Reshaping a minibinder against a streptococcal IPExxxVDY family protein

The target was an IPExxxVDY family protein from Streptococcus: MLGIELRIAINELVVIDRLLKLLDTSHQIDHSHFFYRNVDMDYSETINWKEYFSTPATGYLHLKRIFLGEYIEDAIIIISGNEDKVDFIIEFQAESLTNKEIKNIKNFILESDMSISDKDIEVFYEEY

The starting design was a 63-residue minibinder: MKLIRELIKQLKELAEKIYELKKKLKSGGPSSKTEKELKEYKKEFEKHQDDFWEARKERRKKQ

Backbone model:
């Protein structure tokens, strides 16, 4: 079993909402934590990301499933950053991950017209 | 690599505990004991966020 992490460097904050839509998350959130000024908020489509990341912050989503070219169950999304840079991180499990599958996952994201380039996407994985 | 995955696992476990405590407050009404536990887990979650941020900075340096 592999733990897989996709790290996407966010160049424009509007991309965050576009990624969440691309991954088909809107009715799949099991629970979430978006800490802001000592308050734990749930995810909302009305979050002002510029205000949220004006200080260092990390948001967490547990998804029942996401779409990444195919449906993946039990995924985690972490959105973490500050005023200078933000990362969008997708974590899930799979039995295997070939170079072709990595390329397919990257292409799914790259073809979405979100100002994301190949160099913005890193894939990490380890066996457990 | 294993360090980052372990930090994500710990964040997931903390998130689950926070979620369960929030459900207790919603269904069982006010409880100072539960609110204190929730505050402690929120602090721990924030500390793990800092550690996660630092580990990610180290990965970026190696690029």
């Amino acid at each position: 079993m592999l733990g897989i992490e996709l790290r996407i460097a966010i160049n424009e904050l509007v991309v965050i909402d576009r990624l969440l839509k691309l991954l088909d998350t809107s009715h799949q959130i099991d629970h979430s934590h978006f800490f802001y000024r000592n308050v734990d908020m749930d995810y909302s489509e009305t979050i002002n990301w510029k205000e949220y990341f004006s200080t260092p912050a990390t948001g967490y989503l547990h998804l029942k499933r996401i779409f990444l070219g195919e449906y993946i169950e039990d995924a985690i999304i972490i959105i973490s950053g500050n005023e200078d840079k933000v990362d969008f991180i997708i974590e899930f499990q799979a039995e295997s991950l070939t170079n072709k599958e990595i390329k397919n996952i990257k292409n799914f994201i790259l073809e979405s017209d979100m100002s994301i380039s190949d160099k913005d996407i890193e894939v990490f994985y380890e066996e457990y | 690599m294993k360090l980052i995955r372990e930090l994500i696992k710990q964040l997931k476990e903390l998130a689950e505990k926070i979620y369960e405590l929030k459900k207790k407050l919603k269904s069982g009404g006010p409880s100072s004991k539960t609110e204190k536990e929730l505050k402690e887990y929120k602090k721990e979650f924030e500390k793990h966020q800092d550690d996660f941020w630092e580990a990610r900075k180290e990965r970026r340096k190696k690029q």

All structures, and every gain, loss or preservation of binding, were computed rather than measured.

The binder laid two helices across the target's strands. On helix 1, I8 rested against target I78 and E91, and K22 formed a salt bridge with target D40. On helix 2, F45 lay on target F35 and Y60, F52 covered target I89, and R56 and R59 both paired with target E5. This design was the first running best. Below, residues belong to the binder unless marked as the target's.

1. There was reason to expect that K2T/K22L/R59K made binding neither stronger nor weaker. K2 had lacked a steady partner, while K22 and R59 had formed salt bridges with target D40 and E5. The variant could not be placed reliably on the target, so contacts could not explain the tie.

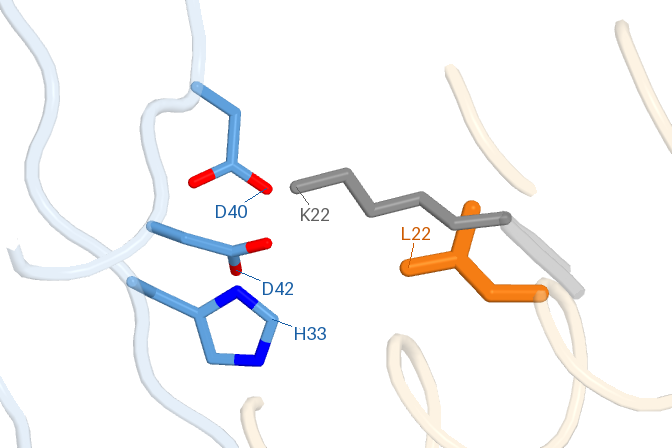
K22L is shown near target H33, D40 and D42, with the old side chain gray, the new one orange and target residues blue. Throughout, dashed lines are the polar contacts of just the one model drawn; the text goes by what most predictions agree on, which may be fewer bonds.

2. R5M/Y19H/R59L was predicted to make the binder neither tighter nor looser. Position 5 moved from target Y128 to target G3, Y125 and E126, and histidine at 19 kept the contact with target H31. Leucine at 59 gave up the salt bridge to target E5. The starting design stayed in place.

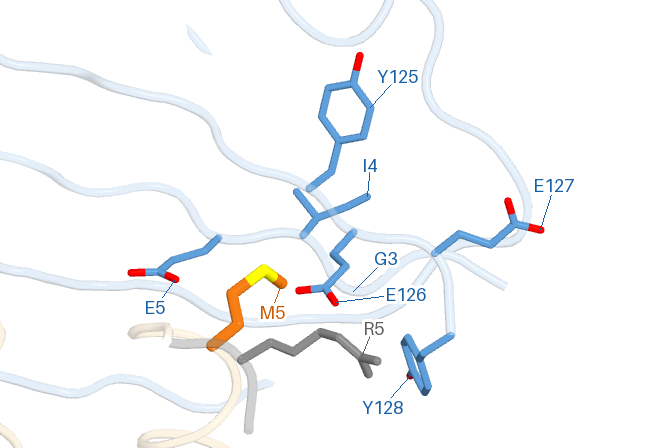
R5M is shown with target G3, Y125, E126 and Y128.

3. The modelled interface of R5M/Y19H/E46L was better than that of the running best, and all three mutations were carried forward. M5 lay against target M1, F124 and E126, and H19 stayed on target H31. On helix 2, E46 had only grazed target F35 and N38, whereas leucine packed against both. A nonpolar side chain plausibly suited that aromatic ring, although this variant also differed from the previous one in retaining R59.

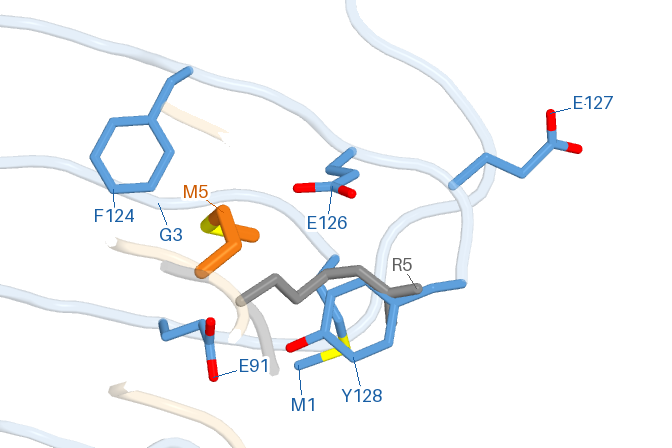
R5M is shown with target M1, F124, E126 and Y128.

4. With K22Q, predicted binding was essentially unaffected, and the mutation was not kept. The salt bridge to target D40 gave way to a glancing approach to target H33 and D40, suggesting that this charge pair had contributed little.

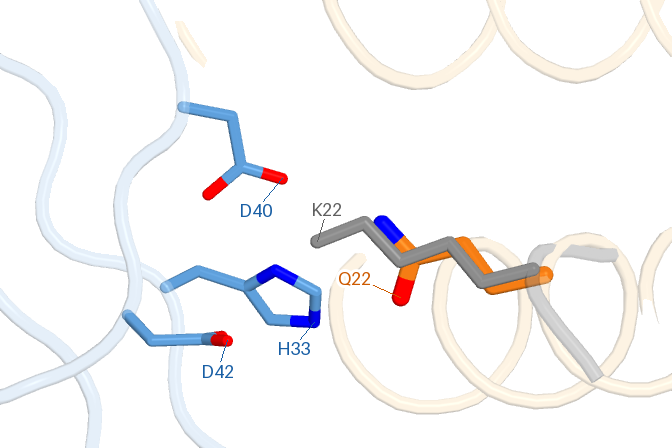
K22Q is shown beside target H33, D40 and D42.

5. If tested, L11F/K42Q was expected to come out ahead, and it became the running best. On helix 1, L11 had scarcely reached the target, while the larger phenylalanine packed against target T58 and I78. On helix 2, glutamine kept the contact with target F35 and hydrogen-bonded to target D40. W53 also gained a hydrogen bond to target S80. Either mutation could have supplied the benefit.

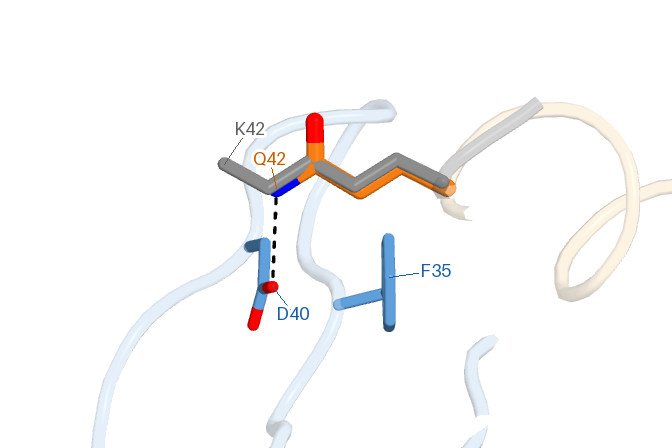
K42Q is shown beside target F35 and D40.

6. There was reason to expect much weaker binding from L3E/F45L/R60K. Glutamate in the N-terminal loop brought a negative charge near target E126. Leucine at 45 kept target F35 but lost target T58 and Y60. Lysine at 60 lost the salt bridge to target D87 and sat near target K85. Charge repulsion and lost aromatic packing may both have contributed.

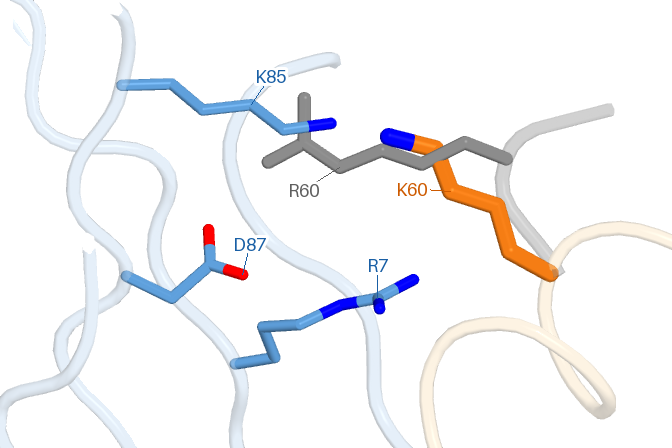
R60K is shown with target R7, K85 and D87.

7. I4K/Q49R was predicted to give a looser binder. Lysine at 4 still lay on target F124, as isoleucine had. Arginine at 49, on helix 2, still touched target A57 and T58, but lost glutamine's hydrogen bonds to that threonine's backbone and side chain, a plausible cost. The bond from W53 to target S80 also disappeared.

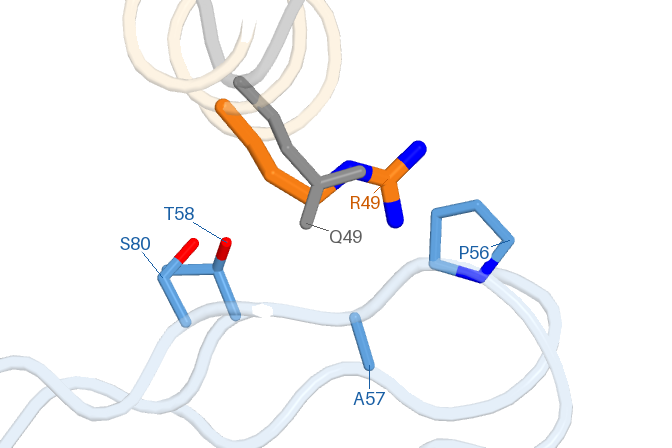
Q49R is shown with target P56, A57, T58 and S80.

8. The computed interface of A15G/E16D/K22Q surpassed that of the running best, and these helix 1 mutations were kept. E16 had only brushed the target, but the shorter aspartate hydrogen-bonded to target H31 and H33. Glycine gave up alanine's contacts with target Y60 and, largely, target H33, while Q22 traded the salt bridge for a bond to the backbone of target D40. Since K22Q alone had been neutral earlier, positions 15 and 16 seemed the likelier source of the gain.

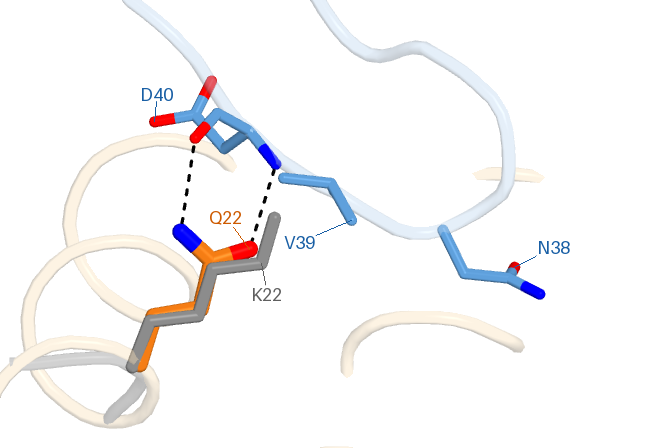
K22Q is shown with target N38, V39 and D40, the old binder overlaid on the new pose.

9. With I4E/Q49K, predicted binding suffered greatly. Glutamate at 4 left target F124 and E126 for a salt bridge with target R7, and lysine at 49 lost the hydrogen bonds to target T58. The binder shifted, and the new charge pair apparently could not make up for losses on both helices.

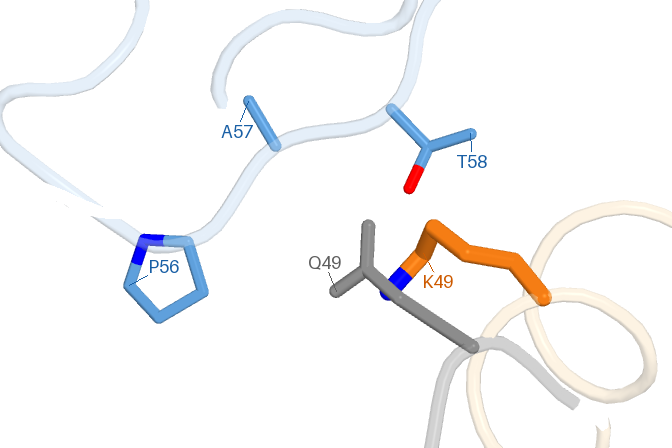
Q49K is shown beside target P56, A57 and T58.

10. In a test, D16Y/L46I would be expected to fall far behind the running best. Isoleucine at 46 still packed against target F35, but the bulky tyrosine made none of aspartate's hydrogen bonds to target H31 and H33. I4 also lost its hold on target F124. The contacts pointed toward position 16, though it was not changed alone.

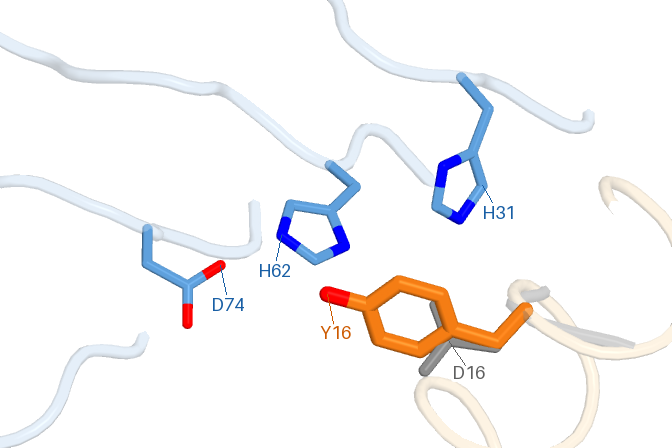
D16Y is shown with target H31, H62 and D74, the old binder overlaid on the new pose.

11. There was reason to expect that I4S/Q42P made binding much weaker. Serine hydrogen-bonded to target E91 and E126 but gave up the nonpolar contact with target F124. Proline lost glutamine's packing on target F35 and its bond to the backbone of target N38, and L46 also left target F35. Lacking an amide hydrogen, proline may have disturbed helix 2.

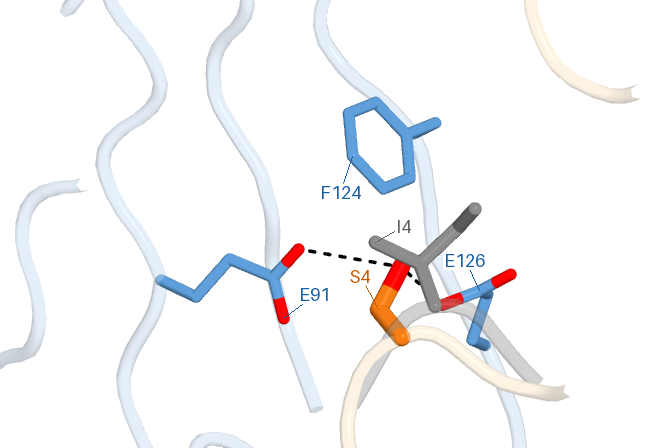
I4S is shown with target E91, F124 and E126.

12. M5A/W53A/R59E was predicted to give a far looser binder. Alanine at 5 no longer reached target M1 and Y128, and alanine at 53 lost tryptophan's contacts with target S80, G81 and K85. The charge reversal at 59 broke salt bridges to target E5 and E122 and left an acid near the latter. The pose shifted, and any of the three could have been responsible.

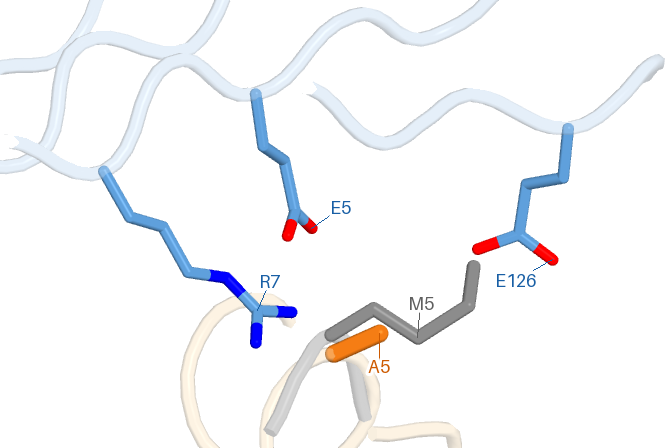
M5A is shown with target E5, R7 and E126, the old binder overlaid on the new pose.

13. The modelled interface of L3W/R59E/Q63M was far worse than that of the running best. Tryptophan at 3 lost leucine's contact with target E126, glutamate at 59 again forfeited the salt bridges, and I4 came away from target F124 and E126. Methionine at the C-terminus settled onto target E122 and F124, apparently too little compensation.

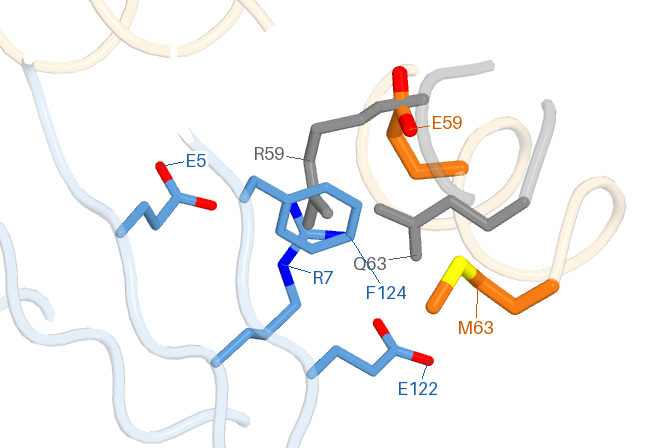
R59E and Q63M are shown with target E5, R7, E122 and F124.

14. With Q49R alone, predicted binding suffered greatly. Glutamine had packed against target P56 and A57 and hydrogen-bonded to target T58. Arginine merely leaned on that threonine, and the binder shifted. This isolated position 49 and suggested that its compact amide, able to both donate and accept hydrogen bonds, fitted where long cationic side chains did not.

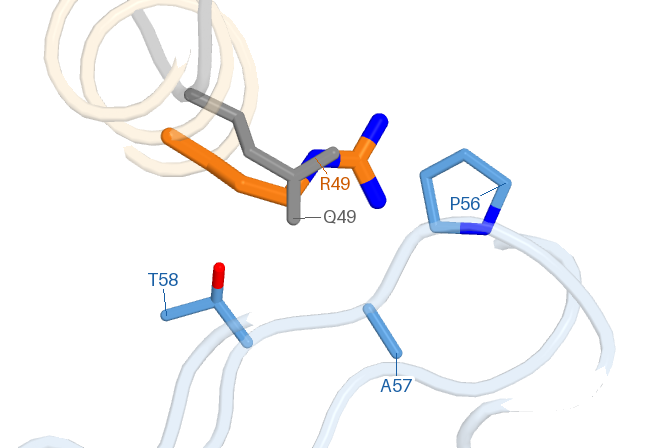
Q49R is shown beside target P56, A57 and T58.

15. If tested, K2H/M5P/D16T was expected to trail the running best by a wide margin. Position 2 had no steady partner before or after. Proline at 5 kept target M1 but lost the backbone hydrogen bond to target E126, as did neighbouring I4. Threonine at 16 lost the bonds to target H31 and H33, suggesting that a small polar side chain alone was not enough there.

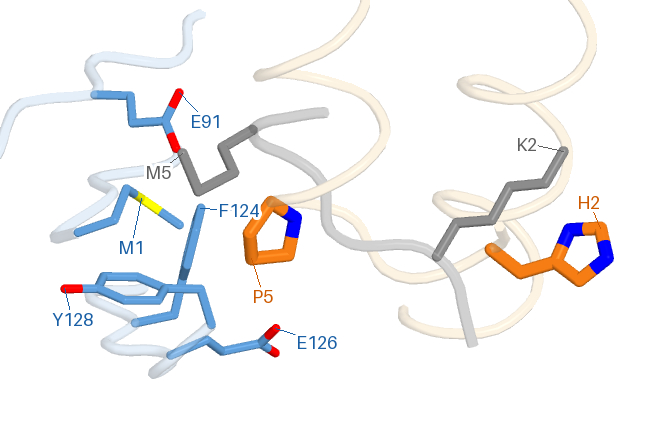
M5P and K2H are shown with target M1, E91, F124, E126 and Y128.

16. There was reason to expect far weaker binding from L3F/I8F/H19Y. Phenylalanine at 3 lost target E126, and so did I4. Phenylalanine at 8 kept target I78 and E91 but exchanged target Y60 and I76 for target I89, while tyrosine at 19 gained packing on target H31. The larger side chains may have changed how helix 1 was seated.

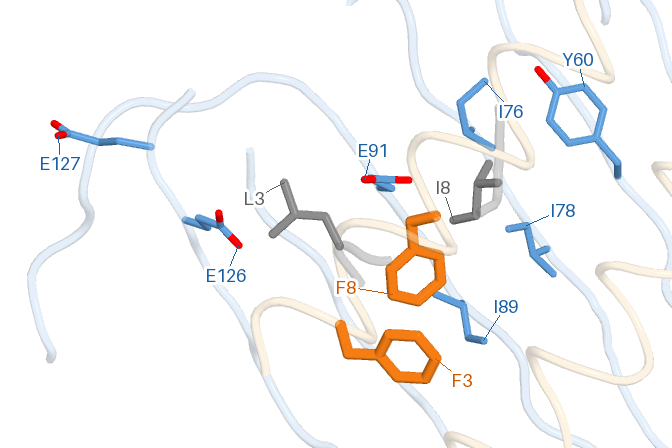
I8F and L3F are shown with target Y60, I76, I78, I89, E91 and E126.

17. W53G/R59N was predicted to loosen binding. Glycine removed the indole that had hydrogen-bonded to target S80 and covered target G81 and K85. Asparagine, short and neutral, lost arginine's salt bridges to target E5 and E122. The two effects could not be separated.

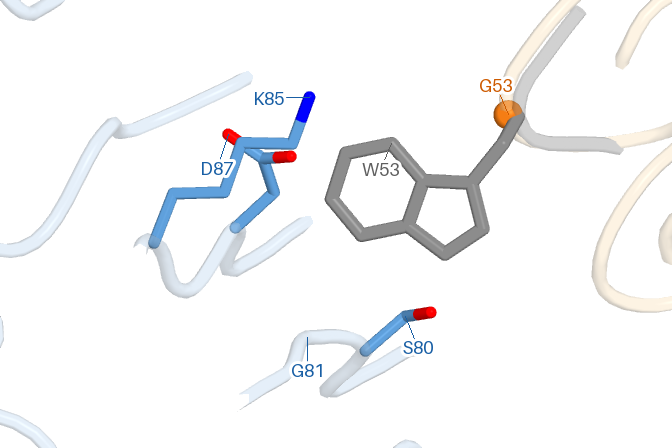
W53G is shown with target S80, G81, K85 and D87.

18. The computed interface of R56L was better than that of the running best, and the mutation was kept. Arginine had formed salt bridges with target E5 and D87 but had also sat near the positive target R7. Leucine preserved the packing on target D87 and I89, and G15 gained a backbone hydrogen bond to target H33. Relief of repulsion, with nonpolar packing retained, plausibly outweighed the lost bridges.

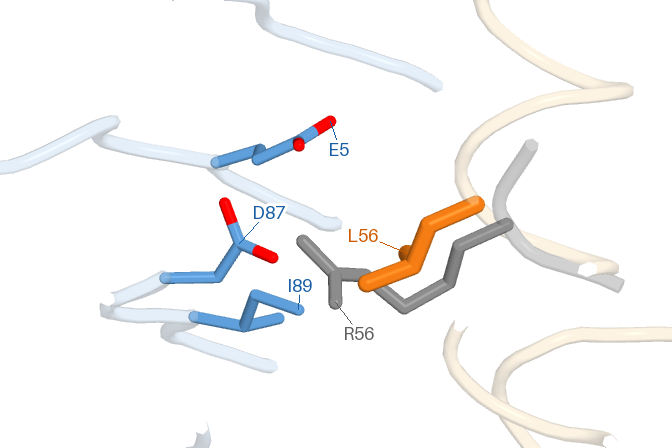
R56L is shown with target E5, D87 and I89.

The overall best was variant 18, carrying R5M/L11F/A15G/E16D/Y19H/K22Q/K42Q/E46L/R56L: MKLIMELIKQFKELGDKIHELQKKLKSGGPSSKTEKELKEYQKEFLKHQDDFWEALKERRKKQ

Its interface was modelled with confidence, and its predicted binding was far better than that of the starting design.

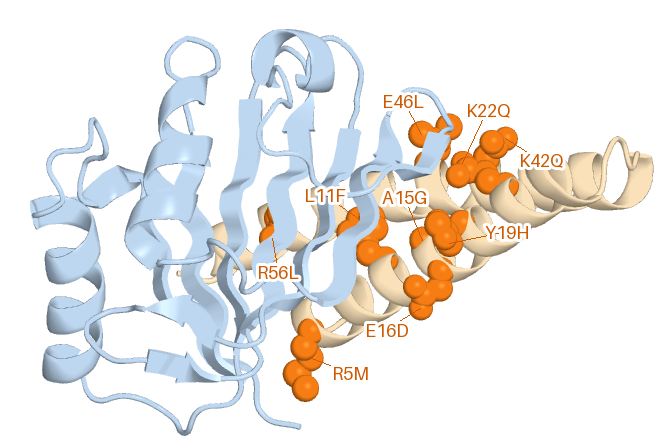
The final complex is shown with the target pale blue, the binder pale orange and side chains that differ from the start as orange spheres.

Taken together, the predictions favored nonpolar side chains across the target's strands: I4 on target F124, I8 among target Y60, I76 and I78, F11 on target T58, F45 and L46 on target F35, and F52 and L56 on target I89. Around these they favored well-fitted hydrogen bonds, from Q49 to target T58, from D16 to target H31 and H33, from W53 to target S80, and from the backbone at positions 4 and 5 to target E126. Glutamines at 22 and 42 suited the backbone of target D40 and N38. The clearest evidence was for glutamine at 49 and leucine at 56, each compared with arginine in a single mutation; most other preferences were inferred from combined changes or from contacts.

The predictions disfavored long positive side chains at 49. With less certainty about each individual cause, they also disfavored acids at 3 or 59 near the target's glutamates, polar residues at 4, aromatic rings at 3 or 8, prolines in the helices, replacing D16, and shrinking F45 or W53.